Tuning an antibody Fv against Cas2

The starting design was an antibody Fv modelled against a helical face of the CRISPR-associated endoribonuclease Cas2. All structures and binding effects here come from computation, with nothing measured in a laboratory.

Target: MSSKKWYLLSYDIRDPKRLRRAAKAILGRGERVQYSVFRCRLTKVQLEKLLWEMGKFLQEEDSLMVIGLCGSCVRRIEQIGEHVEWPEIEDTFDII

Starting design: VH: QVQLVQSGAEVKKPGASVKVSCKASGYNFKLSFIHWVRQAPGQGLEYMGWIFPLNSETNYAQKFQGRVTMTRDTSISTVYMEVRRLRSDDTAVYYCATKLGDDDVWGQGTLVTVSS VL: DIVMTQSPSSLSASVGDRVTITCRASQNIDNLLHWYQHEPGKAPKLLIYAASSRAGGVTSRFSGSGSGTDFTLTISTLQPEDFATYYCLQVYSDPYTFGGGTKVDIK

The two are predicted to dock like this:
């Protein structure tokens, strides 16, 4: 059983120092899919930790969008250009 | 400096409701889950659930489904936890906390006494 | 819900003793377990997070070990300030769940 879920994170941060810090924090736990858009496969606890760390430096003028994706939502993602395919989400449980 | 300050102690009769507040400061209120934990006299710690202030999403432990409601007011960085249809075994100290684990911060606790 | 079975429920010990407390999860929770110390009238205090990482400011006489389903908190040399109740908490899946607690009393 996997407790991990796909999250899409997107930000709008104008300060260069905060921008770099945000990208570094997210890239430690996920991958960039566009300039300010990232995908992360996280447990709830890992998401909590990431958001807590970002909350230490994000300012009121900054914005952050966090979207939890269901498995069917991920399968419906359409991309044009050079993008990495989304790995399949584990949705099968073994019964012993 | 991260701080959670809770409302004061309450005395209620069985059947009433109680609403405990938890005011946050020193961090980005919307980006941290707030967890609620209680301890009845002579009992262990009991996890109640969480609220995510950004979007008001909640999750309640099964024991509290249908009796507990968590809400927030982002304008004053405050979450509320309400317990309805109080029973004597709801007498407890109620705590709010930031994320549970490294760097967590806890409120001071709110004693709720339910007696006839 | 994941059941956390904590043992012993209580113990008596002297200053200087080595104390071992165990916690067993009803399913695999990886290392997503925390240990808390709790004294009446105070908020719980984190000792160990992620099974084995010591929280900031916590003395080295506290250590945690284990993964999967079996976890241990060890106090190497019990001090007067360590008489409290100790709880494990799983943070693997909702809802989070505490163990039943271990009360450590002075002998």
């Amino acid at each position: 059983m996997s407790s991990k879920k796909w999250y899409l994170l997107s930000y709008d941060i104008r300060d260069p120092k905060r921008l770099r810090r945000a990208a570094k924090a997210i890239l430690g736990r996920g991958e960039r899919v566009q300039y300010s858009v990232f995908r992360c496969r996280l447990t709830k606890v890992q998401l909590e930790k990431l958001l807590w760390e970002m909350g230490k430096f994000l300012q009121e003028e900054d914005s952050l969008m966090v979207i939890g994706l269901c498995g069917s939502c991920v399968r419906r993602i359409e991309q044009i250009g050079e993008h990495v395919e989304w790995p399949e989400i584990e949705d099968t449980f073994d019964i012993i | 400096q991260v701080q959670l300050v809770q409302s004061g102690a309450e005395v209620k009769k069985p059947g009433a409701s109680v609403k405990v507040s938890c005011k946050a400061s020193g961090y980005n209120f919307k980006l941290s889950f707030i967890h609620w934990v209680r301890q009845a006299p002579g009992q262990g710690l009991e996890y109640m659930g969480w609220i995510f202030p950004l979007n008001s999403e909640t999750n309640y432990a099964q024991k509290f489904q249908g009796r507990v409601t968590m809400t927030r007011d982002t304008s004053i960085s405050t979450v509320y936890m309400e317990v309805r249809r109080l029973r004597s075994d709801d007498t407890a100290v109620y705590y709010c906390a930031t994320k549970l684990g490294d760097d967590d911060v806890w409120g001071q606790g709110t004693l709720v006494t339910v007696s006839s | 819900d994941i059941v956390m079975t904590q043992s012993p429920s209580s113990l008596s010990a002297s200053v200087g003793d080595r104390v071992t407390i165990t916690c067993r999860a009803s399913q695999n929770i990886d290392n997503l377990l925390h240990w808390y110390q709790h004294e009446p009238g105070k908020a719980p205090k984190l000792l160990i997070y992620a099974a084995s990482s010591r929280a900031g400011g916590v003395t080295s006489r506290f250590s945690g070990s284990g993964s999967g389903t079996d976890f241990t908190l060890t106090i190497s040399t019990l001090q007067p300030e360590d008489f409290a109740t100790y709880y494990c908490l799983q943070v693997y899946s909702d809802p989070y769940t505490f163990g039943g607690g271990t009360k450590v009393d002075i002998k």

H: and L: mark the antibody's heavy and light chains, each numbered sequentially; unprefixed residues belong to Cas2.

The heavy chain covered the helical stretch from Lys44 to Gly55. H:Phe33 and H:Trp50 lay against Lys44, H:His35 hydrogen-bonded to Glu48, and H:Leu31 and H:Phe52 met Leu51. H:Val2, H:Tyr27, H:Ser32 and H:Thr98 surrounded Trp52. From the light chain, CDR-L3 reached Val45 and the target's N-terminus.

Step 1. Arginine went in place of H:Lys99, a CDR-H3 residue resting against Glu48, Lys49 and Trp52. In this binder, the substitution was predicted to improve binding, and the variant became the current lead. Arginine only grazed Glu48, but H:Asp102 gained a salt bridge to Lys49 and H:Leu100 settled on Trp52. H:Val2 and H:Tyr27 left Trp52, and H:Leu31 left Leu64. The benefit probably came from how the surrounding loop sat.

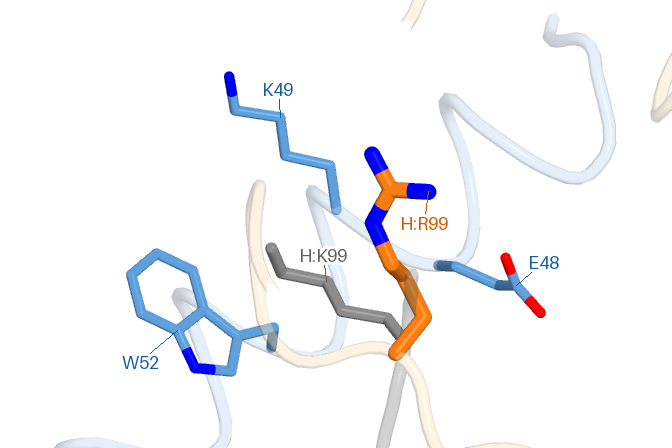
Arginine in place of H:Lys99 near Glu48, Lys49 and Trp52, with the old side chain gray, the new one orange and target residues blue. Each close-up shows one of several predicted models, with close polar atoms joined by dashes; the text goes by what most predictions agree on, which may be fewer bonds.

Step 2. Next came glutamine in place of H:Leu54, which brushed the strand residues Leu64 and Val66 from CDR-H2. The variant behaved in the model much like the current lead and was not kept. Glutamine lightly touched both, plus Met65, and H:Leu31 regained Leu64. Such a loose contact apparently did not need a hydrophobic side chain.

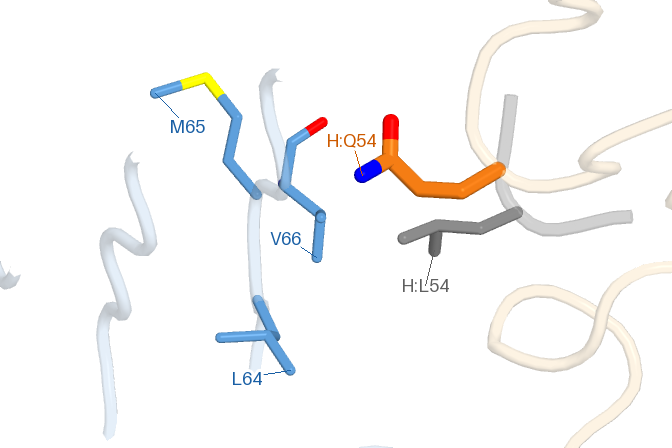
Glutamine in place of H:Leu54, beside Leu64, Met65 and Val66.

Step 3. This step combined tyrosine in place of H:Leu31, aspartate in place of H:Trp50 and serine in place of L:Asp94. The CDR-H1 leucine had skimmed Leu51, Met54, Gly55, Leu58 and Leu64, while the tryptophan packed against Lys44 and the aspartate salt-bridged to it. The set seemed unfavorable to predicted binding and was dropped. Tyrosine lay on Gly55, Leu58 and Leu64, the new aspartate paired with Lys44, and serine hydrogen-bonded to that lysine. Losing aromatic cover over Lys44 may have outweighed these contacts, though no substitution was isolated.

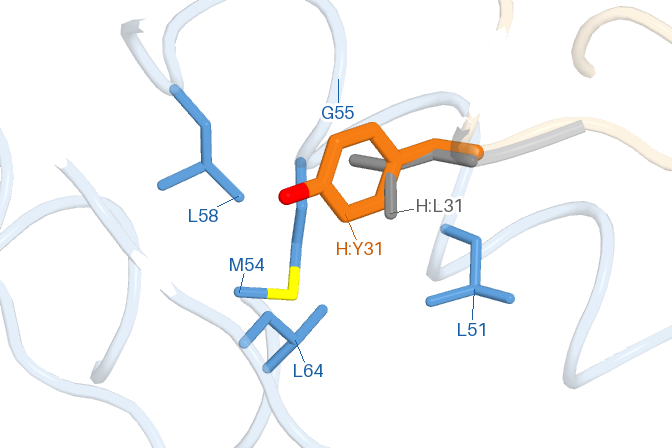
Tyrosine in place of H:Leu31, with Leu51, Met54, Gly55, Leu58 and Leu64.

Step 4. Isoleucine was tried in place of L:Val91, the CDR-L3 residue against Val45. This impaired modelled binding, so valine stayed. Isoleucine still met Val45, leaving no obvious explanation in the contacts; its shape may have fitted less comfortably.

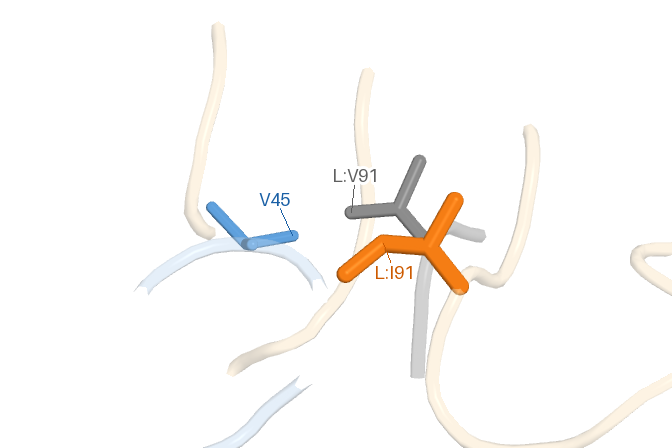
Isoleucine in place of L:Val91, next to Val45.

Step 5. Tyrosine went in place of H:Phe52, glycine in place of H:Asp102 and tryptophan in place of L:Tyr96. The originals had, respectively, covered Leu51, paired with Lys49, and grazed Lys44, Val45 and Glu48. The variant was predicted to be a severely compromised binder and was discarded. It could not be placed reliably on the target. The deleted charge or the added bulk could have been responsible.

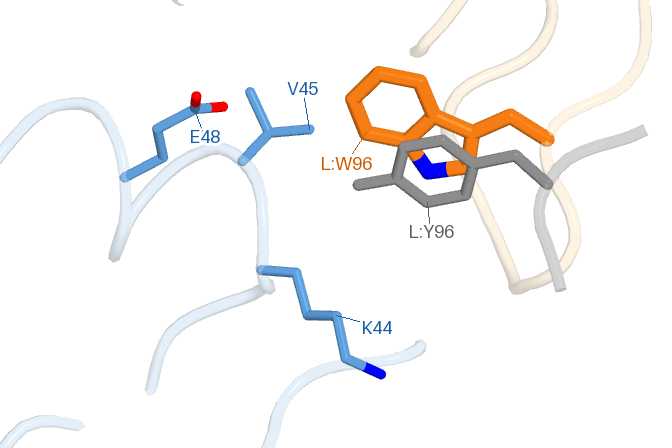
Tryptophan in place of L:Tyr96, with Lys44, Val45 and Glu48.

Step 6. Arginine went in place of H:Leu54, at the fringe of Leu64 and Val66. It appeared strongly unfavorable to computed binding and was rejected. Although arginine hydrogen-bonded to the Leu64 backbone, H:Leu100 lost Trp52, and H:Val2, H:Tyr27 and H:Ser32 closed around that ring. Since glutamine had been tolerated, the length or charge of arginine probably disturbed the seating.

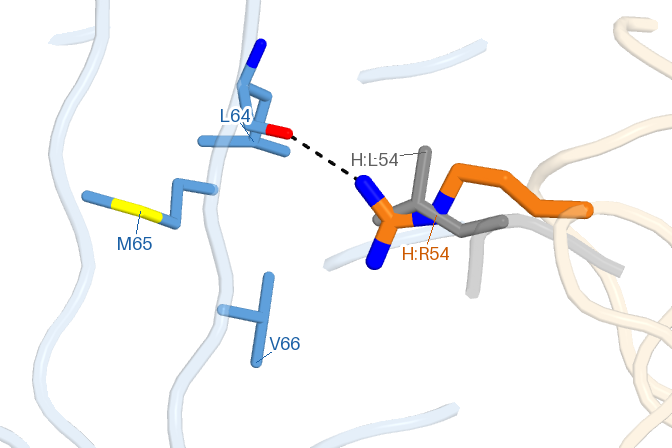
Arginine in place of H:Leu54, alongside Leu64, Met65 and Val66.

Step 7. Valine was put in place of H:Leu31, which loosely spanned the patch around Leu51 and Leu64. This had essentially no effect on predicted binding, and leucine stayed. Valine sat on Leu51, while H:Asn28 gained a hydrogen bond to the Gly55 backbone. A smaller hydrophobic group apparently sufficed.

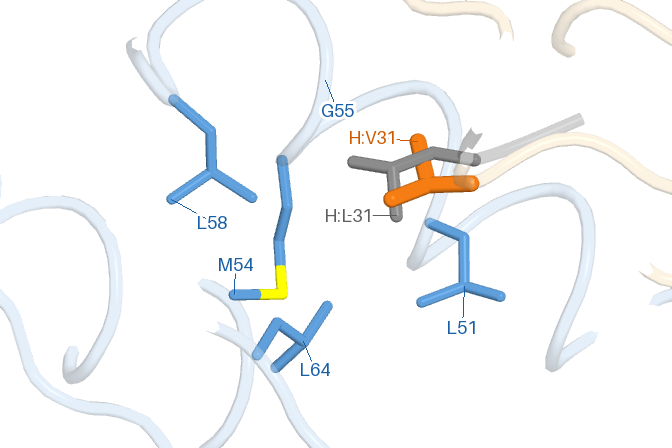
Valine in place of H:Leu31, with Leu51, Met54, Gly55, Leu58 and Leu64.

Step 8. Lysine went in place of H:Phe33, methionine in place of H:Leu100 and glutamate in place of L:Tyr96. Phenylalanine had covered Lys44, Leu47 and Glu48, leucine had rested on Trp52, and tyrosine had grazed Lys44, Val45 and Glu48. The variant modelled as a poorer binder and was set aside. Methionine kept Trp52 and glutamate paired with Lys44, but the lysine found no stable partner. The pose moved, separating H:His35 from Glu48, H:Phe52 from Leu51 and L:Val91 from Val45. Removing two aromatic rings plausibly undermined the fit, although the three effects could not be separated.

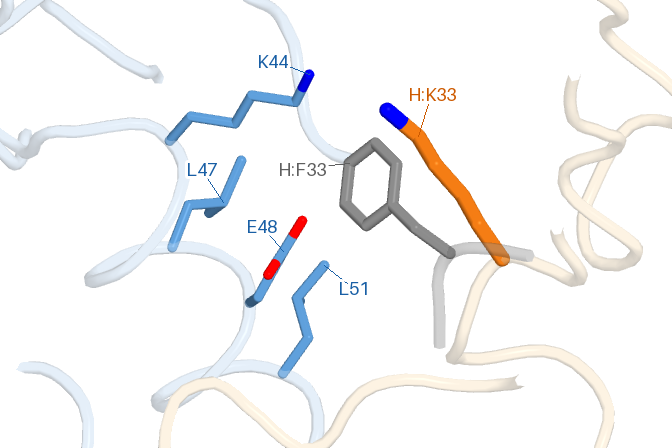
Lysine in place of H:Phe33, with Lys44, Leu47, Glu48 and Leu51.

Step 9. Lysine was tried in place of H:Asn28, which lay against Gly55. It seemed inconsequential for predicted binding and was not adopted. Lysine kept that contact and hydrogen-bonded to the backbone of Gly55 and Leu58. At the rim, such bonds may merely replace bonds to water.

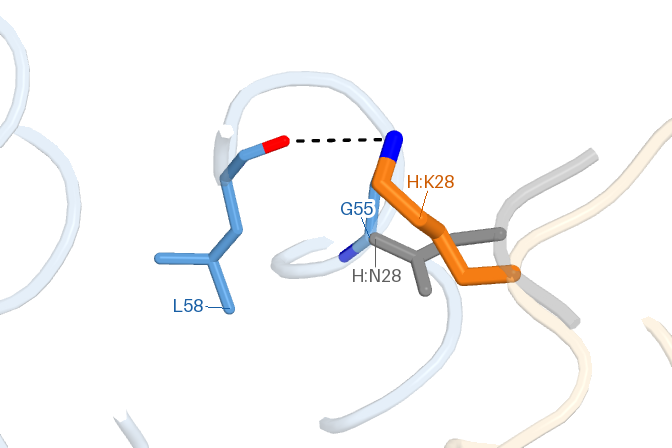
Lysine in place of H:Asn28, near Gly55 and Leu58.

Step 10. This step brought valine in place of H:Leu100, serine in place of H:Asp104 and glutamate in place of L:Ala51. Only the leucine had a steady contact, with Trp52. Together they left computed binding about unchanged, and none was kept. Valine held Trp52, joined by H:Tyr27, while the other two stayed off the target. Preserving a hydrophobic partner for the ring was probably enough.

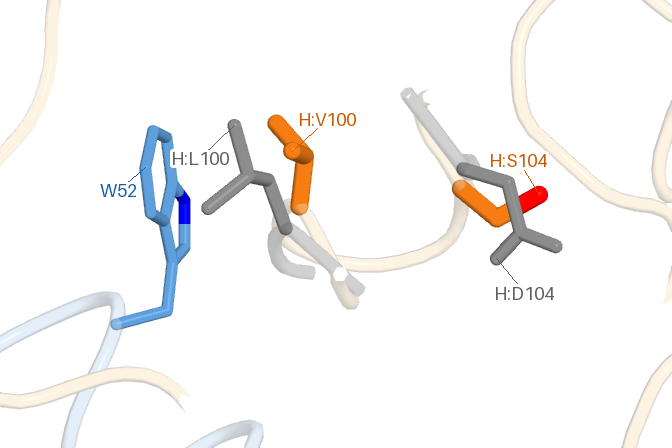
Valine in place of H:Leu100 and serine in place of H:Asp104, shown with Trp52.

Step 11. Leucine went in place of L:Val91, against Val45. The variant behaved as an improved binder in the prediction and became the current lead. Its partner was still Val45, so the contacts alone did not explain the gain. Leucine branches farther from the backbone than valine or isoleucine, which may have let it fit more snugly.

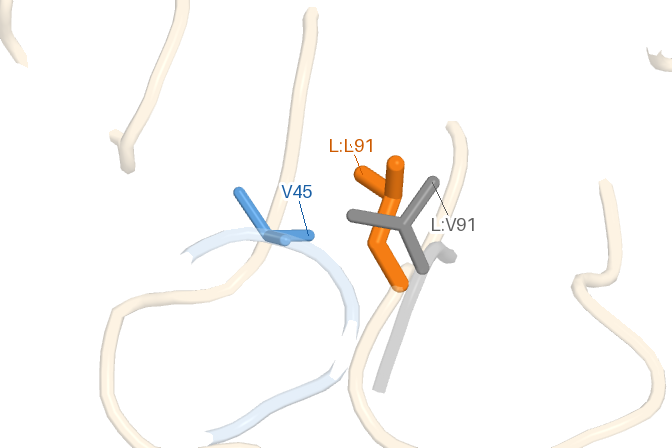
Leucine in place of L:Val91, next to Val45.

Step 12. Leucine was tried in place of H:Gly101, which just reached Lys49 and Trp52. It looked unfavorable to modelled binding, and glycine stayed. The new side chain pressed on Val45, Glu48 and Lys49, but H:Leu100 gave up Trp52 to H:Val2, H:Tyr27 and H:Ser32. The added bulk likely pushed CDR-H3 out of position.

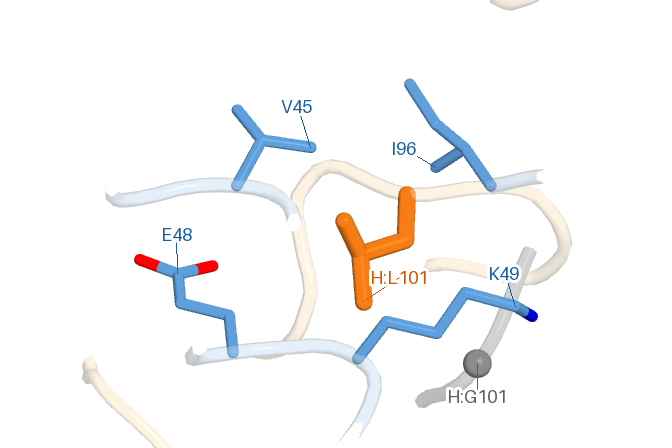
Leucine in place of H:Gly101, with Val45, Glu48, Lys49 and Ile96, the old binder laid onto the new pose.

Step 13. Aspartate went in place of H:Leu31, serine in place of H:Leu54 and glutamine in place of L:Tyr92. The first leucine had skimmed Leu51, Gly55, Leu58 and Leu64, the second sat on Val66, and tyrosine lay against Ser3. The combination sharply impaired predicted binding and was dropped. No trustworthy pose emerged. A charge beside the leucine patch was one possible cause, as was losing so much nonpolar surface at once.

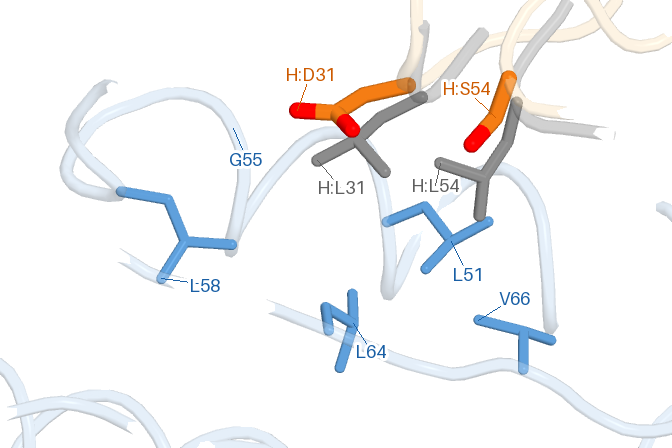
Aspartate in place of H:Leu31 and serine in place of H:Leu54, laid onto the earlier design's pose beside Leu51, Gly55, Leu58, Leu64 and Val66.

Step 14. Asparagine went in place of L:Asp30, a CDR-L1 residue in faint contact with Ser3. The variant was computed to match the current lead and was not retained. Asparagine made no lasting contact, suggesting that the original touch and charge contributed little.

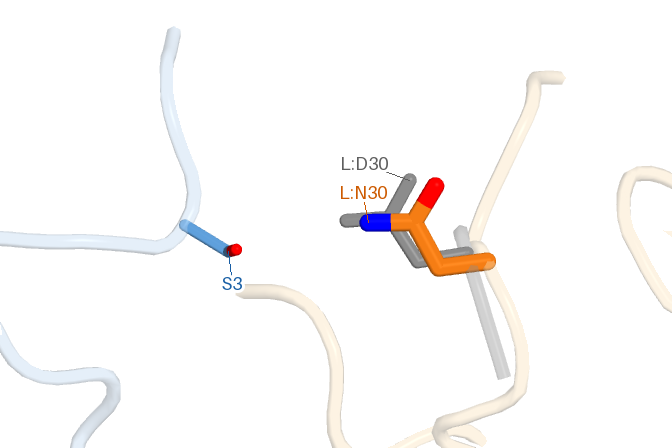
Asparagine in place of L:Asp30, shown with Ser3.

Step 15. Asparagine was tried in place of L:Ser53, which had no steady target contact in CDR-L2. It appeared immaterial to predicted binding, so serine stayed. Asparagine also remained clear of Cas2, presumably too distant to matter.

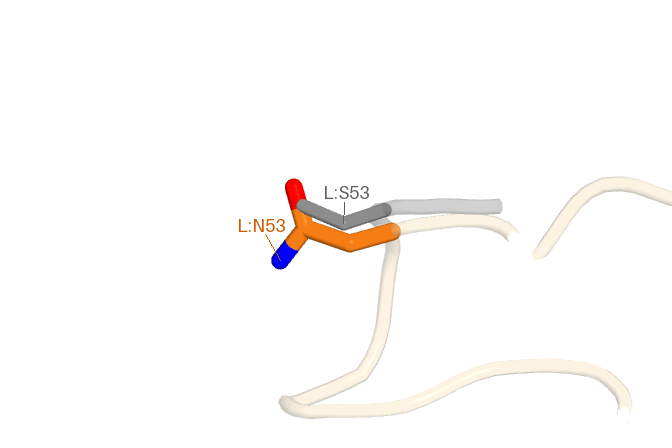
Asparagine in place of L:Ser53, with no target residue close enough to draw.

Step 16. Leucine went in place of H:Arg99, and methionine in place of both H:Gly101 and L:Tyr92. Arginine had grazed Glu48, glycine had grazed Lys49 and Trp52, and tyrosine had rested on Ser3. The set greatly weakened modelled binding and was rejected. Leucine brushed Val45 and Glu48, H:Met101 lay on Val45 and Lys49, and L:Met92 kept Ser3, adding a hydrogen bond through its own backbone. However, L:Asp94 lost its salt bridge to Lys44. Crowding at H:101 would fit step 12, though removing the positive charge near Glu48 may also have hurt.

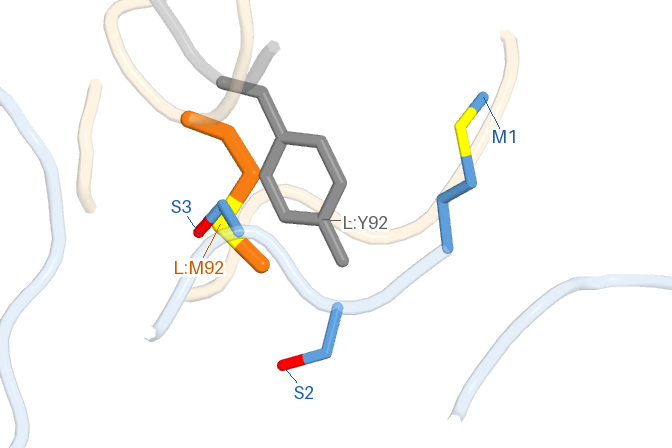
Methionine in place of L:Tyr92, with Met1, Ser2 and Ser3.

Step 17. CDR-H2 received alanine in place of H:Pro53, glutamine in place of H:Leu54 and glycine in place of H:Ser56. Only the leucine had steadily touched the target, at Val66. The variant was predicted to be a better binder and became the current lead. Glutamine hydrogen-bonded to the Leu64 backbone, H:Leu31 packed against Leu64, and H:Tyr27 returned to Trp52. Alanine and glycine made no stable contacts. Glutamine alone had been neutral in an earlier background, so its neighbors may have freed the loop to position it, but none could be credited individually.

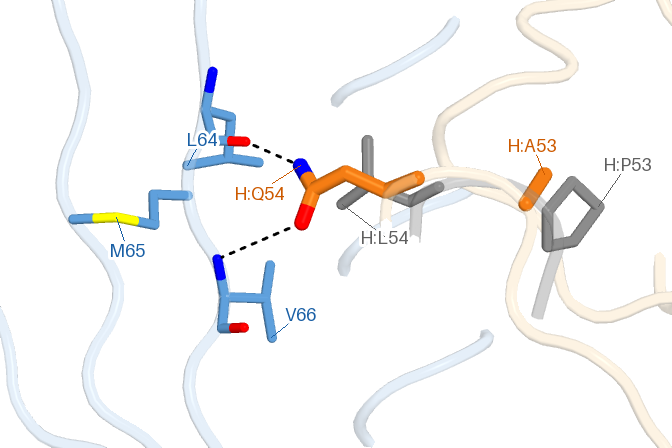
Glutamine in place of H:Leu54 and alanine in place of H:Pro53, near Leu64, Met65 and Val66.

Step 18. Arginine went in place of H:Gly101, still lightly touching Lys49 and Trp52. It seemed highly unfavorable to predicted binding and was not kept. Arginine lay on Val45 and Lys49, bringing two positive charges together. H:Leu100 lost Trp52, and H:Arg99 traded its packing on Glu48 for a backbone hydrogen bond. Repulsion probably compounded the crowding suggested by leucine.

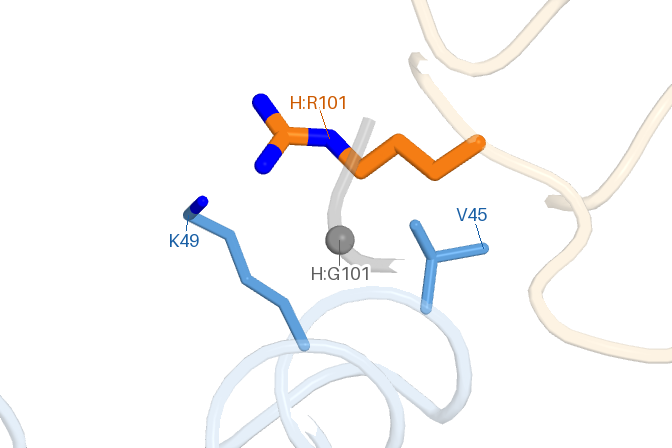
Arginine in place of H:Gly101, with Val45 and Lys49, the old binder laid onto the new pose.

The best design came from step 17 and carried H:Ala53, H:Gln54, H:Gly56, H:Arg99 and L:Leu91. It was predicted to bind far better than the starting design, with a confidently modelled interface.

Final design: VH: QVQLVQSGAEVKKPGASVKVSCKASGYNFKLSFIHWVRQAPGQGLEYMGWIFAQNGETNYAQKFQGRVTMTRDTSISTVYMEVRRLRSDDTAVYYCATRLGDDDVWGQGTLVTVSS VL: DIVMTQSPSSLSASVGDRVTITCRASQNIDNLLHWYQHEPGKAPKLLIYAASSRAGGVTSRFSGSGSGTDFTLTISTLQPEDFATYYCLQLYSDPYTFGGGTKVDIK

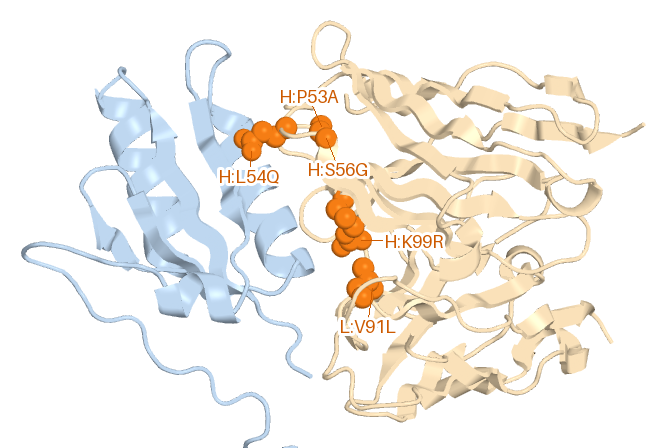
The whole final complex, with Cas2 pale blue, the antibody pale orange and side chains that differ from the start as orange spheres.

For this target, the predictions favored hydrophobic cover along the helix, combined with complementary polar groups. Aromatic H:Phe33, H:Trp50 and H:Phe52 covered Lys44, Leu47 and Leu51. H:His35 and H:Arg99 attended Glu48, while acidic L:Asp94 and H:Asp102 paired with Lys44 and Lys49. The aromatics and aspartates were changed only in combinations, so their individual importance remained uncertain.

The clearest modelled preferences were arginine over lysine at H:99, glycine at H:101, and leucine over valine or isoleucine at L:91, facing Val45. Aliphatic side chains suited H:100 on Trp52 and H:31 at the leucine patch, with valine tolerated at both. Neutral glutamine at H:54, accompanied by H:Ala53 and H:Gly56, suited the strand backbone at Leu64.

The predictions argued against bulk or positive charge at H:101, arginine at H:54, and combinations that swapped the central aromatics for charged residues. Changes at H:28, L:30 and L:53 made little difference, and a new hydrogen bond or salt bridge did not rescue predicted binding when established packing was lost.